# Designing a minibinder for nuclear transport factor 2

The target is nuclear transport factor 2: MSLDFTAIATQFVAHYYSTFDSDRKNLAGLYRDNSMLTFEGAQSLGAQGITEKLTSLPFQKVKHEYGPPDAQPTATGGIIILVTGQLIVDDEQRPLGYSQAFQLSQDASGQWFVFNDIFKLVLL

The starting binder is: MTGEEFSKLSRAEKIAYYDAYAKEYRAVMREVDNPGGMDPKLLDRKRLKGENMAIMLIIYYRRINQ

The two are predicted to dock like this:
């Protein structure tokens, strides 16, 4: 089978943001003990630490509206993904621009997970 | 305050609130940067508070400047 990194990335991003916007504590299963999140310059490690960070964010309601992800295979058999888009937070009319990079890796069972995650607000 | 409450403020009121919030943020970060013998769990809570205040400063700044 050939690796379709574009299809994997597109499906992953849709699932990630749907889950994030619905109930972001449910993202825990997408991370592992060796995952790292950098959110606006603050680093969190591991599925538990990352989930704690995400659930603590000062957003009650959030909606990601994003353009098509860009993706490339990595040298280690993973997928690097770049997403740009907007956040709508707490029904505020003016969205916040953002950029997010994911690196996906497969665990021992072949399940894709987020190995690296970098999120940054883009202010214009 | 909530994003909705902030949005209803006049521009002058937004700026005054932003400046007060930034002052409080700097006070929190001074404690985080100079913890002394602070309880590690309390330090972790203050660090997280500071991180979230930094996010809110970005949001408030955007609301002031459209």
């Amino acid at each position: 089978m050939s690796l379709d990194f574009t299809a994997i990335a597109t499906q992953f991003v849709a699932h990630y943001y749907s889950t994030f916007d619905s109930d972001r504590k449910n993202l825990a299963g997408l991370y592992r003990d060796n995952s790292m999140l950098t959110f606006e310059g603050a680093q969190s490690l591991g599925a538990q630490g990352i989930t704690e960070k995400l659930t603590s964010l000062p957003f009650q309601k959030v909606k990601h509206e994003y353009g098509p992800p860009d993706a490339q295979p990595t040298a280690t058999g993973g997928i690097i993904i770049l997403v740009t888009g907007q956040l709508i937070v707490d029904d505020e009319q003016r969205p916040l621009g953002y950029s997010q990079a994911f690196q996906l890796s497969q665990d021992a069972s072949g399940q894709w997970f987020v190995f690296n995650d970098i999120f940054k607000l883009v202010l214009l | 305050m909530t994003g909705e409450e902030f949005s209803k403020l006049s521009r002058a009121e937004k700026i005054a609130y932003y400046d007060a919030y930034a002052k409080e943020y700097r006070a929190v970060m001074r404690e985080v940067d100079n913890p002394g013998g602070m309880d590690p769990k309390l330090l972790d809570r203050k660090r997280l508070k500071g991180e979230n205040m930094a996010i809110m400063l970005i949001i408030y700044y955007r609301r002031i400047n459209q």

All structures and binding effects described here come from computation, and none has been measured in a laboratory.

## The contact faces of helices 1 and 3

Binder R63, on helix 3, packs against target E92 and R94, forming a salt bridge with the first and a hydrogen bond to the backbone of the second. What does R63E do?

Result: The candidate is predicted to bind more weakly than the starting design, which remains the incumbent. It has no reliable modelled pose, but glutamate would plausibly repel E92 and cannot donate that hydrogen bond.

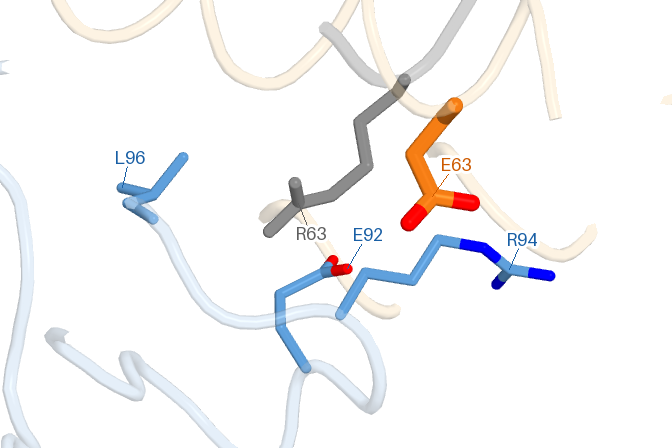
R63E near target E92, R94 and L96, with the old side chain gray, the new one orange and target residues blue. Each close-up shows one of several predicted models, with close polar atoms joined by dashes; the description keeps to bonds found in a majority of the models.

Binder M56 rests against target P58. How does an aromatic ring fare here, in M56F?

Result: The mutation is predicted to be harmful, and the binder cannot be placed with confidence. A rigid ring may fit less easily than flexible methionine.

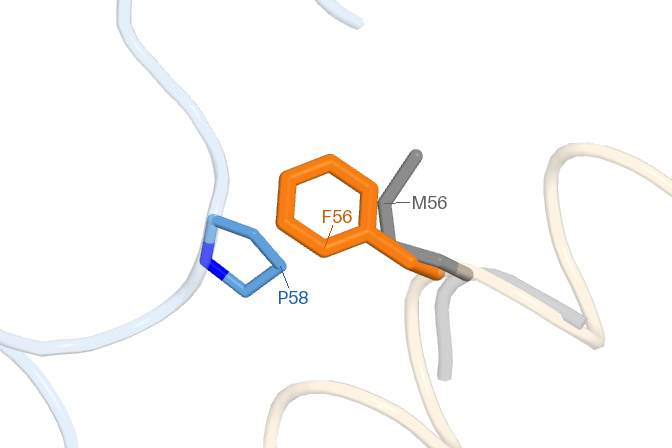
M56F beside target P58.

Binder L48 lies against target S56. What follows from L48M?

Result: The swap is predicted to be harmless but brings no gain, so the incumbent stays. Methionine also meets S56, suggesting that either nonpolar side chain can serve.

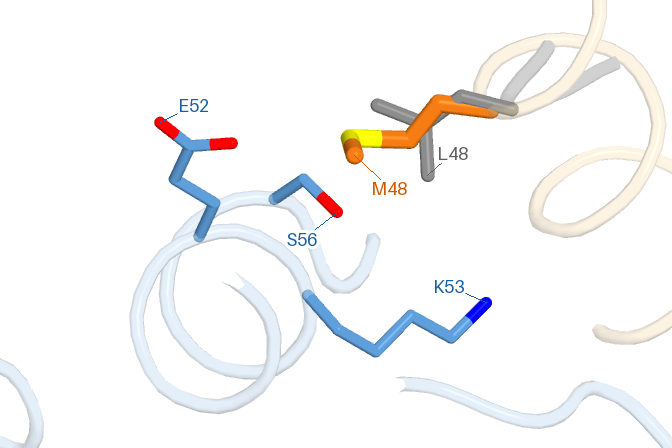
L48M with target E52, K53 and S56.

Binder E4, on helix 1, sits near the like charge of target D91, while binder E51, on helix 3, touches target A42 and forms a salt bridge with K53. What if E4D/E51D shortens both?

Result: Binding is predicted to be weaker, with no dependable pose. Aspartate at 51 might reach K53 poorly, though this candidate cannot separate the two mutations.

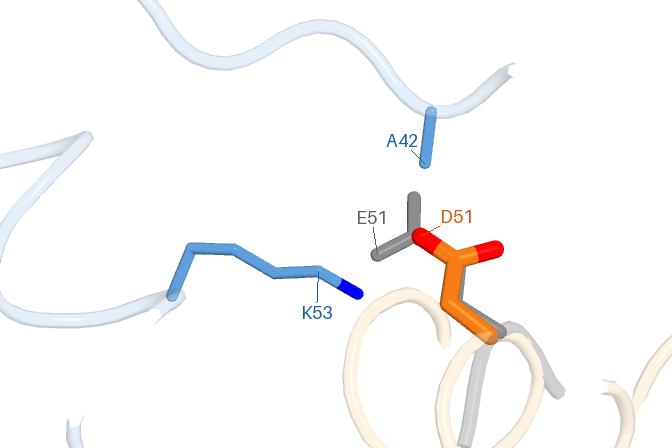
E51D with target A42 and K53.

Binder G3 only grazes target E92, and binder L48 contacts target S56. How does the more polar pair G3S/L48N compare?

Result: Together they are predicted to impair binding, and the new contacts are uncertain. Losing nonpolar surface at 48 is one possible cause, but the serine could also contribute.

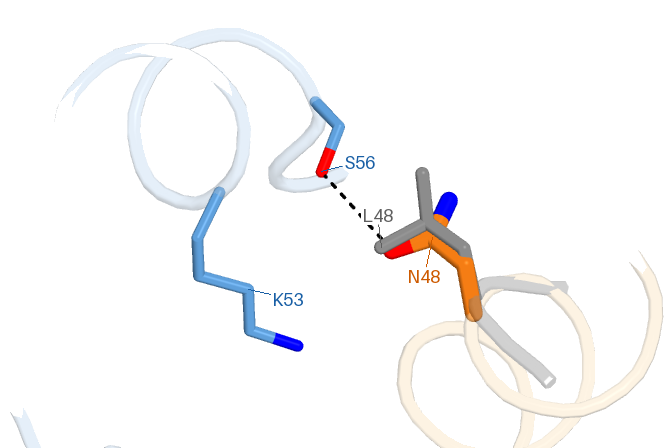
L48N near target K53 and S56.

## Helix 3 opposite target L123, K53 and E40

Binder R62 lies against target L96 and L123. What happens with R62H?

Result: This candidate is predicted to bind far more tightly and becomes the incumbent. H62 keeps only the L123 contact, while binder E4 gains packing against target D91 and E92. Binder I55 loses target P58 and F59, and binder I58 eases away from target L121. A compact, mostly neutral ring may suit these leucine surroundings, but the contacts do not explain so large a gain.

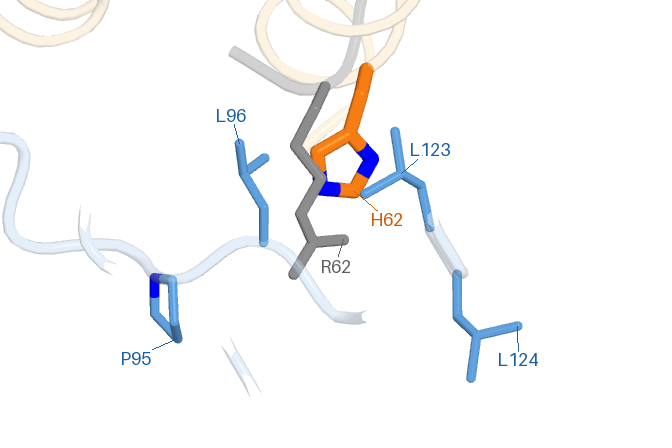
R62H among target P95, L96, L123 and L124.

Binder E51 still touches target A42 and pairs with K53. What comes of E51Q, which keeps the shape and removes the charge?

Result: It is predicted to be very harmful. Q51 retains A42, but a hydrogen bond replaces the salt bridge to K53, and binder E4 loses its packing against target D91 and E92. With the shape so similar, charge is probably what matters.

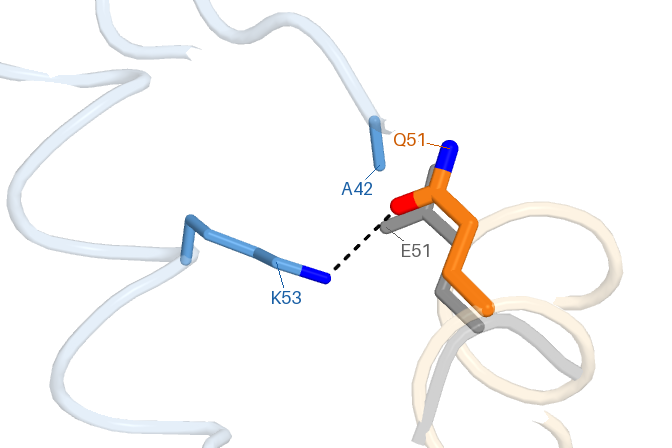
E51Q beside target A42 and K53.

Binder G3 skims target E92, and binder E51 engages target A42 and K53. What if G3D/E51G adds an acid at one site and removes it at the other?

Result: Much weaker binding is predicted, without a trustworthy pose. Loss of the K53 salt bridge would fit the previous result, although an aspartate near E92 may add repulsion.

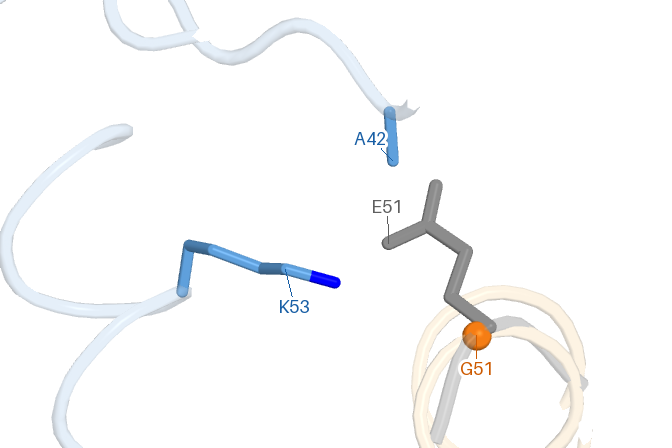
E51G, laid onto the earlier design's pose, with target A42 and K53.

E51K puts a positive charge where the binder's glutamate meets target A42 and K53. How does it fare?

Result: The reversal is predicted to impair binding severely, and no clear placement emerges. Lysine facing lysine presumably turns attraction into repulsion.

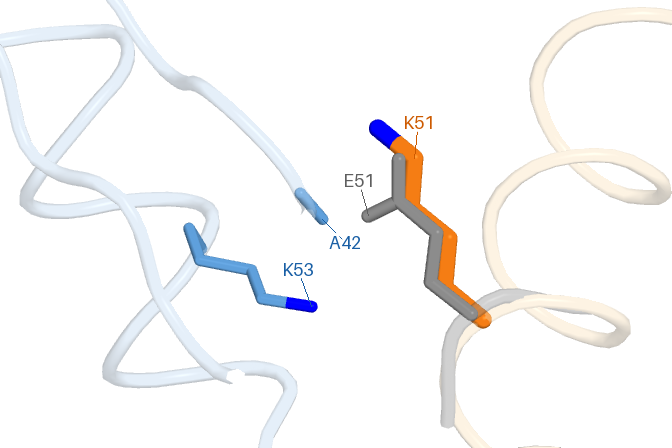
E51K next to target A42 and K53.

Binder I58 makes only glancing contact with target E40, L121 and L123. What does I58R bring?

Result: The mutation is predicted to improve binding and joins R62H in the incumbent. R58 forms a salt bridge with E40 and packs against L123. Binder I55 also gains contact with E40, while binder E4 loses target E92. Arginine probably suits this mixed patch because its long stem can lie along leucine while its tip reaches the acid.

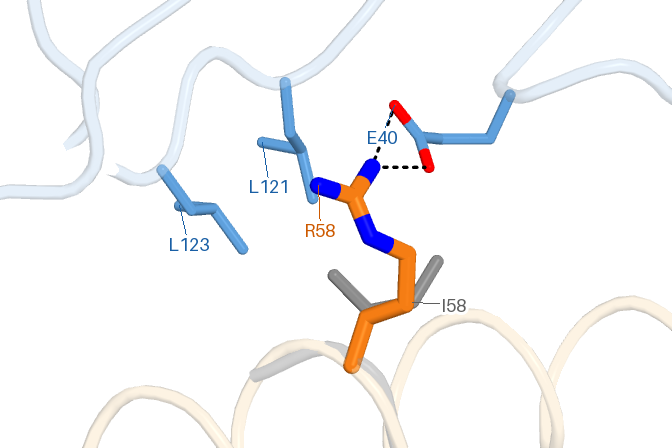
I58R with target E40, L121 and L123.

## Along the target loop from D90 to L96

Binder E4 packs against target D91 despite their shared negative charge. Does E4H change anything?

Result: Predicted binding is about the same, and the incumbent keeps E4. Histidine also packs against D91, so the like charges apparently cost little.

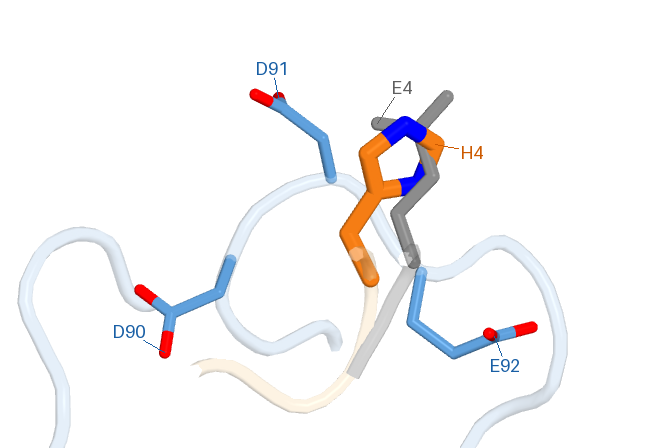
E4H near target D90, D91 and E92.

Binder R63 now lies against target E92, R94 and L96 and hydrogen-bonds to the R94 backbone, close to that residue's positive charge. What happens when R63G removes the side chain?

Result: The candidate is predicted to bind far more weakly. G63 scarcely reaches R94, and binder Q66 loses its hydrogen bond to that residue. New contacts from binder N52 to target L57 and from binder H62 to target L124 apparently cannot compensate. Glycine may also loosen the helix.

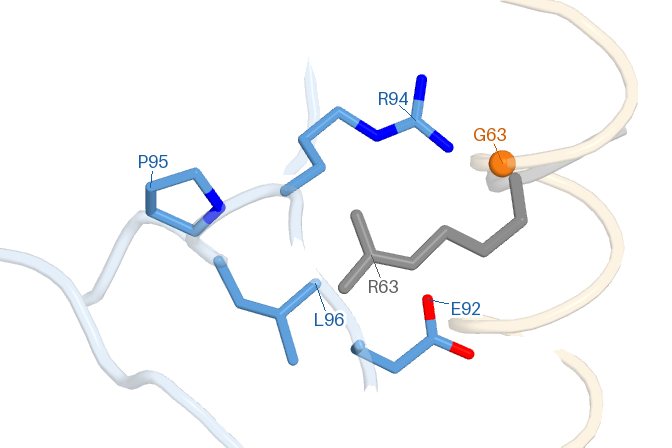
R63G with target E92, R94, P95 and L96.

Binder G3 brushes target D90 and E92. What does filling the space with G3L do?

Result: The added bulk is predicted to be harmless, with no benefit, and is not kept. L3 packs against target V89 and E92 while binder R63 loses its E92 contact, so gain and loss may cancel.

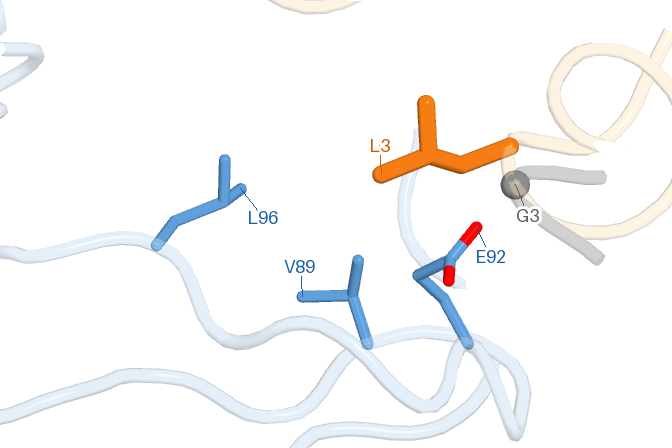
G3L beside target V89, E92 and L96.

R63D puts a short acid where the binder's arginine spans target E92, R94 and L96. With both charges nearby, which way does it go?

Result: This mutation is predicted to be harmful. D63 hardly meets R94, and hydrogen bonds from binder Q66 to target R94 and from binder N52 to target S56 disappear, although binder H62 gains target L124. Taken together, the substitutions at 63 suggest that arginine's reach and backbone hydrogen bond outweigh any repulsion from R94.

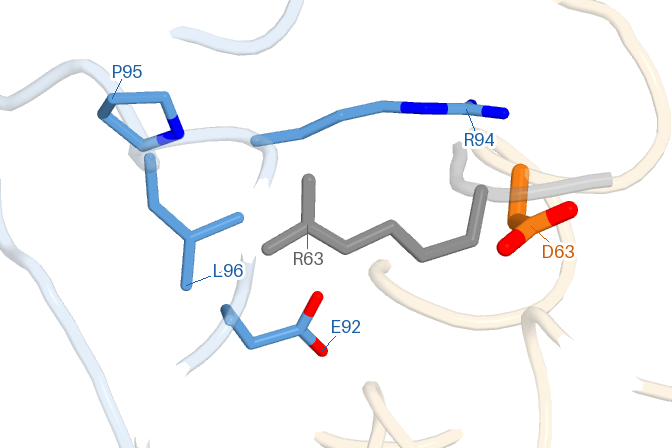
R63D among target E92, R94, P95 and L96.

Binder E4 still rests against target D91. What does E4D do on its own?

Result: It is predicted to be neutral, leaving the incumbent in place, and D4 keeps the D91 contact. This points toward E51D as the trouble in E4D/E51D, though that pair was made in a different background.

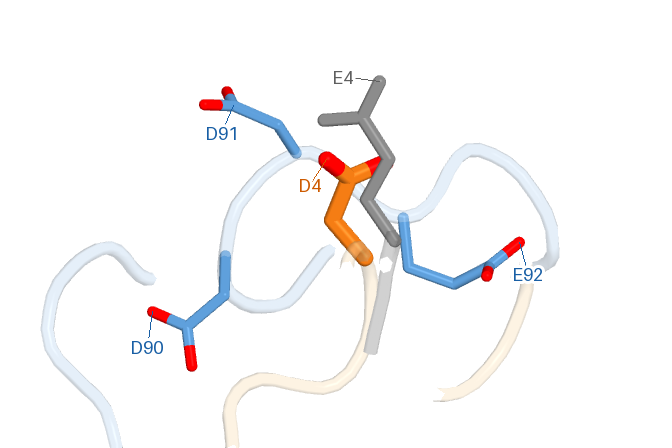
E4D near target D90, D91 and E92.

## Around target E52 to F59, and F39 to E40

Binder N52 hydrogen-bonds to target K53 and S56, including the S56 backbone, and touches target P58. Binder R58 contacts target E40 and L123. What is the effect of N52V/R58G?

Result: The pair is predicted to impair binding greatly, and its pose is unresolved. Valine's side chain cannot make those hydrogen bonds, nor can glycine form the E40 salt bridge, so either loss or both could be responsible.

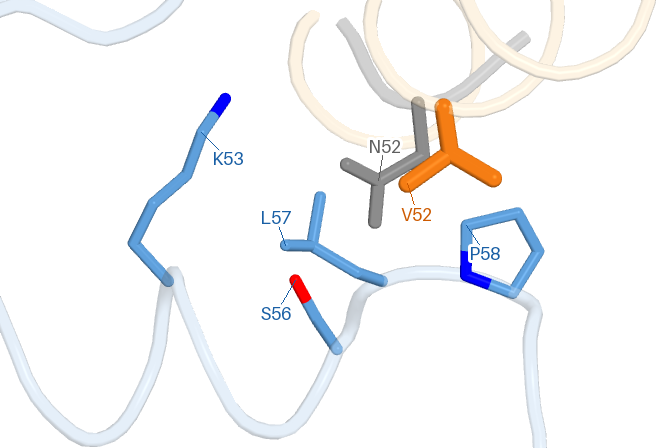
N52V with target K53, S56, L57 and P58.

Binder G3 remains just within reach of target D90 and E92. How does G3H compare?

Result: Essentially unchanged binding is predicted, so glycine stays. H3 hydrogen-bonds to the backbone of target P58 and packs against target F59, V89 and D90, while binder S7 gains a hydrogen bond to target R94. The contacts do not explain the lack of benefit.

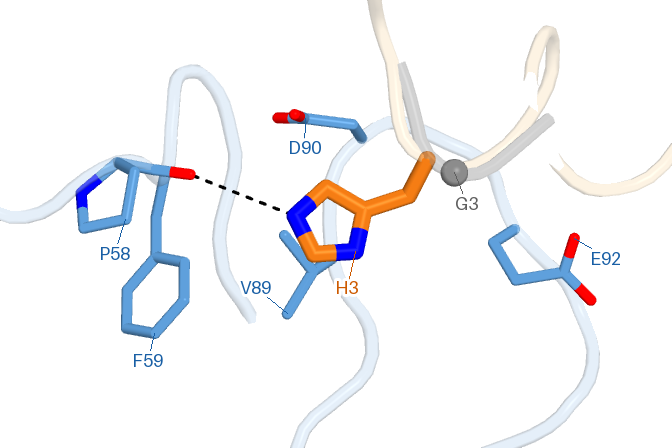
G3H among target P58, F59, V89, D90 and E92.

Binder D44 has no steady partner on the target, while binder I55 packs against target F39 and E40. What follows from D44R/I55T?

Result: The pair is predicted to be helpful, and this candidate becomes the incumbent. R44 forms a salt bridge with target E52, T55 only grazes target F39, E40 and L121, and binder N52 gains contact with target L57. The new charge pair may outweigh the lighter packing, but neither mutation is tested alone.

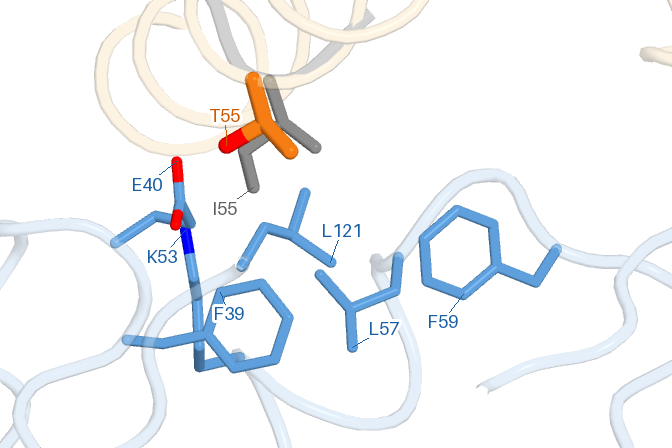
I55T with target F39, E40, K53, L57, F59 and L121.

## The interface as a whole

The best design carries D44R/I55T/I58R/R62H and is predicted to bind far more tightly than the start, with a confidently modelled interface.

Its sequence is: MTGEEFSKLSRAEKIAYYDAYAKEYRAVMREVDNPGGMDPKLLRRKRLKGENMATMLRIYYHRINQ

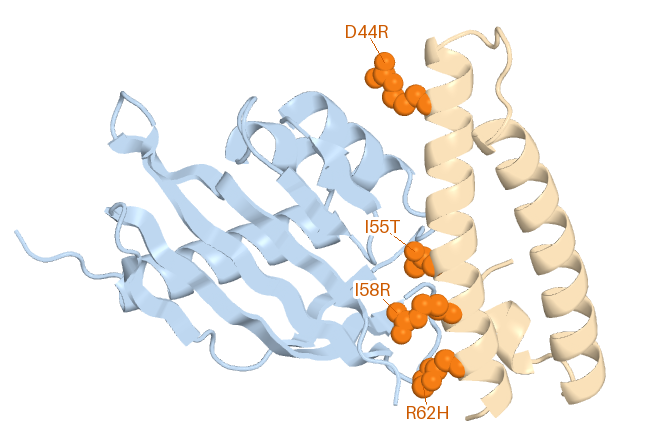
The whole final complex, with the target pale blue, the binder pale orange and side chains that differ from the start as orange spheres.

The predictions favor an interface carried mainly by binder helix 3. The clearest preferences are glutamate at 51 to pair with target K53, arginine at 58 to reach target E40 and L123, histidine over arginine at 62 beside target L123, and arginine at 63 to lie along target E92, R94 and L96.

Support for binder R44 opposite target E52, for T55, and for the hydrogen-bonding N52 is less direct, since each changes only alongside another mutation. Among the binder's nonpolar residues, methionine is favored over phenylalanine at 56, and leucine and methionine serve equally at 48. Binder I59 packs against target F59, L96 and L121 but is never varied. On helix 1, single mutations at 3 and 4 leave predicted binding about the same, even when they add contacts.

Above all, the predictions favor keeping the binder's charged anchors intact: avoid neutralizing or reversing E51, replacing R63 with glycine or an acid, or stripping the polar side chains from 52 and 58 together.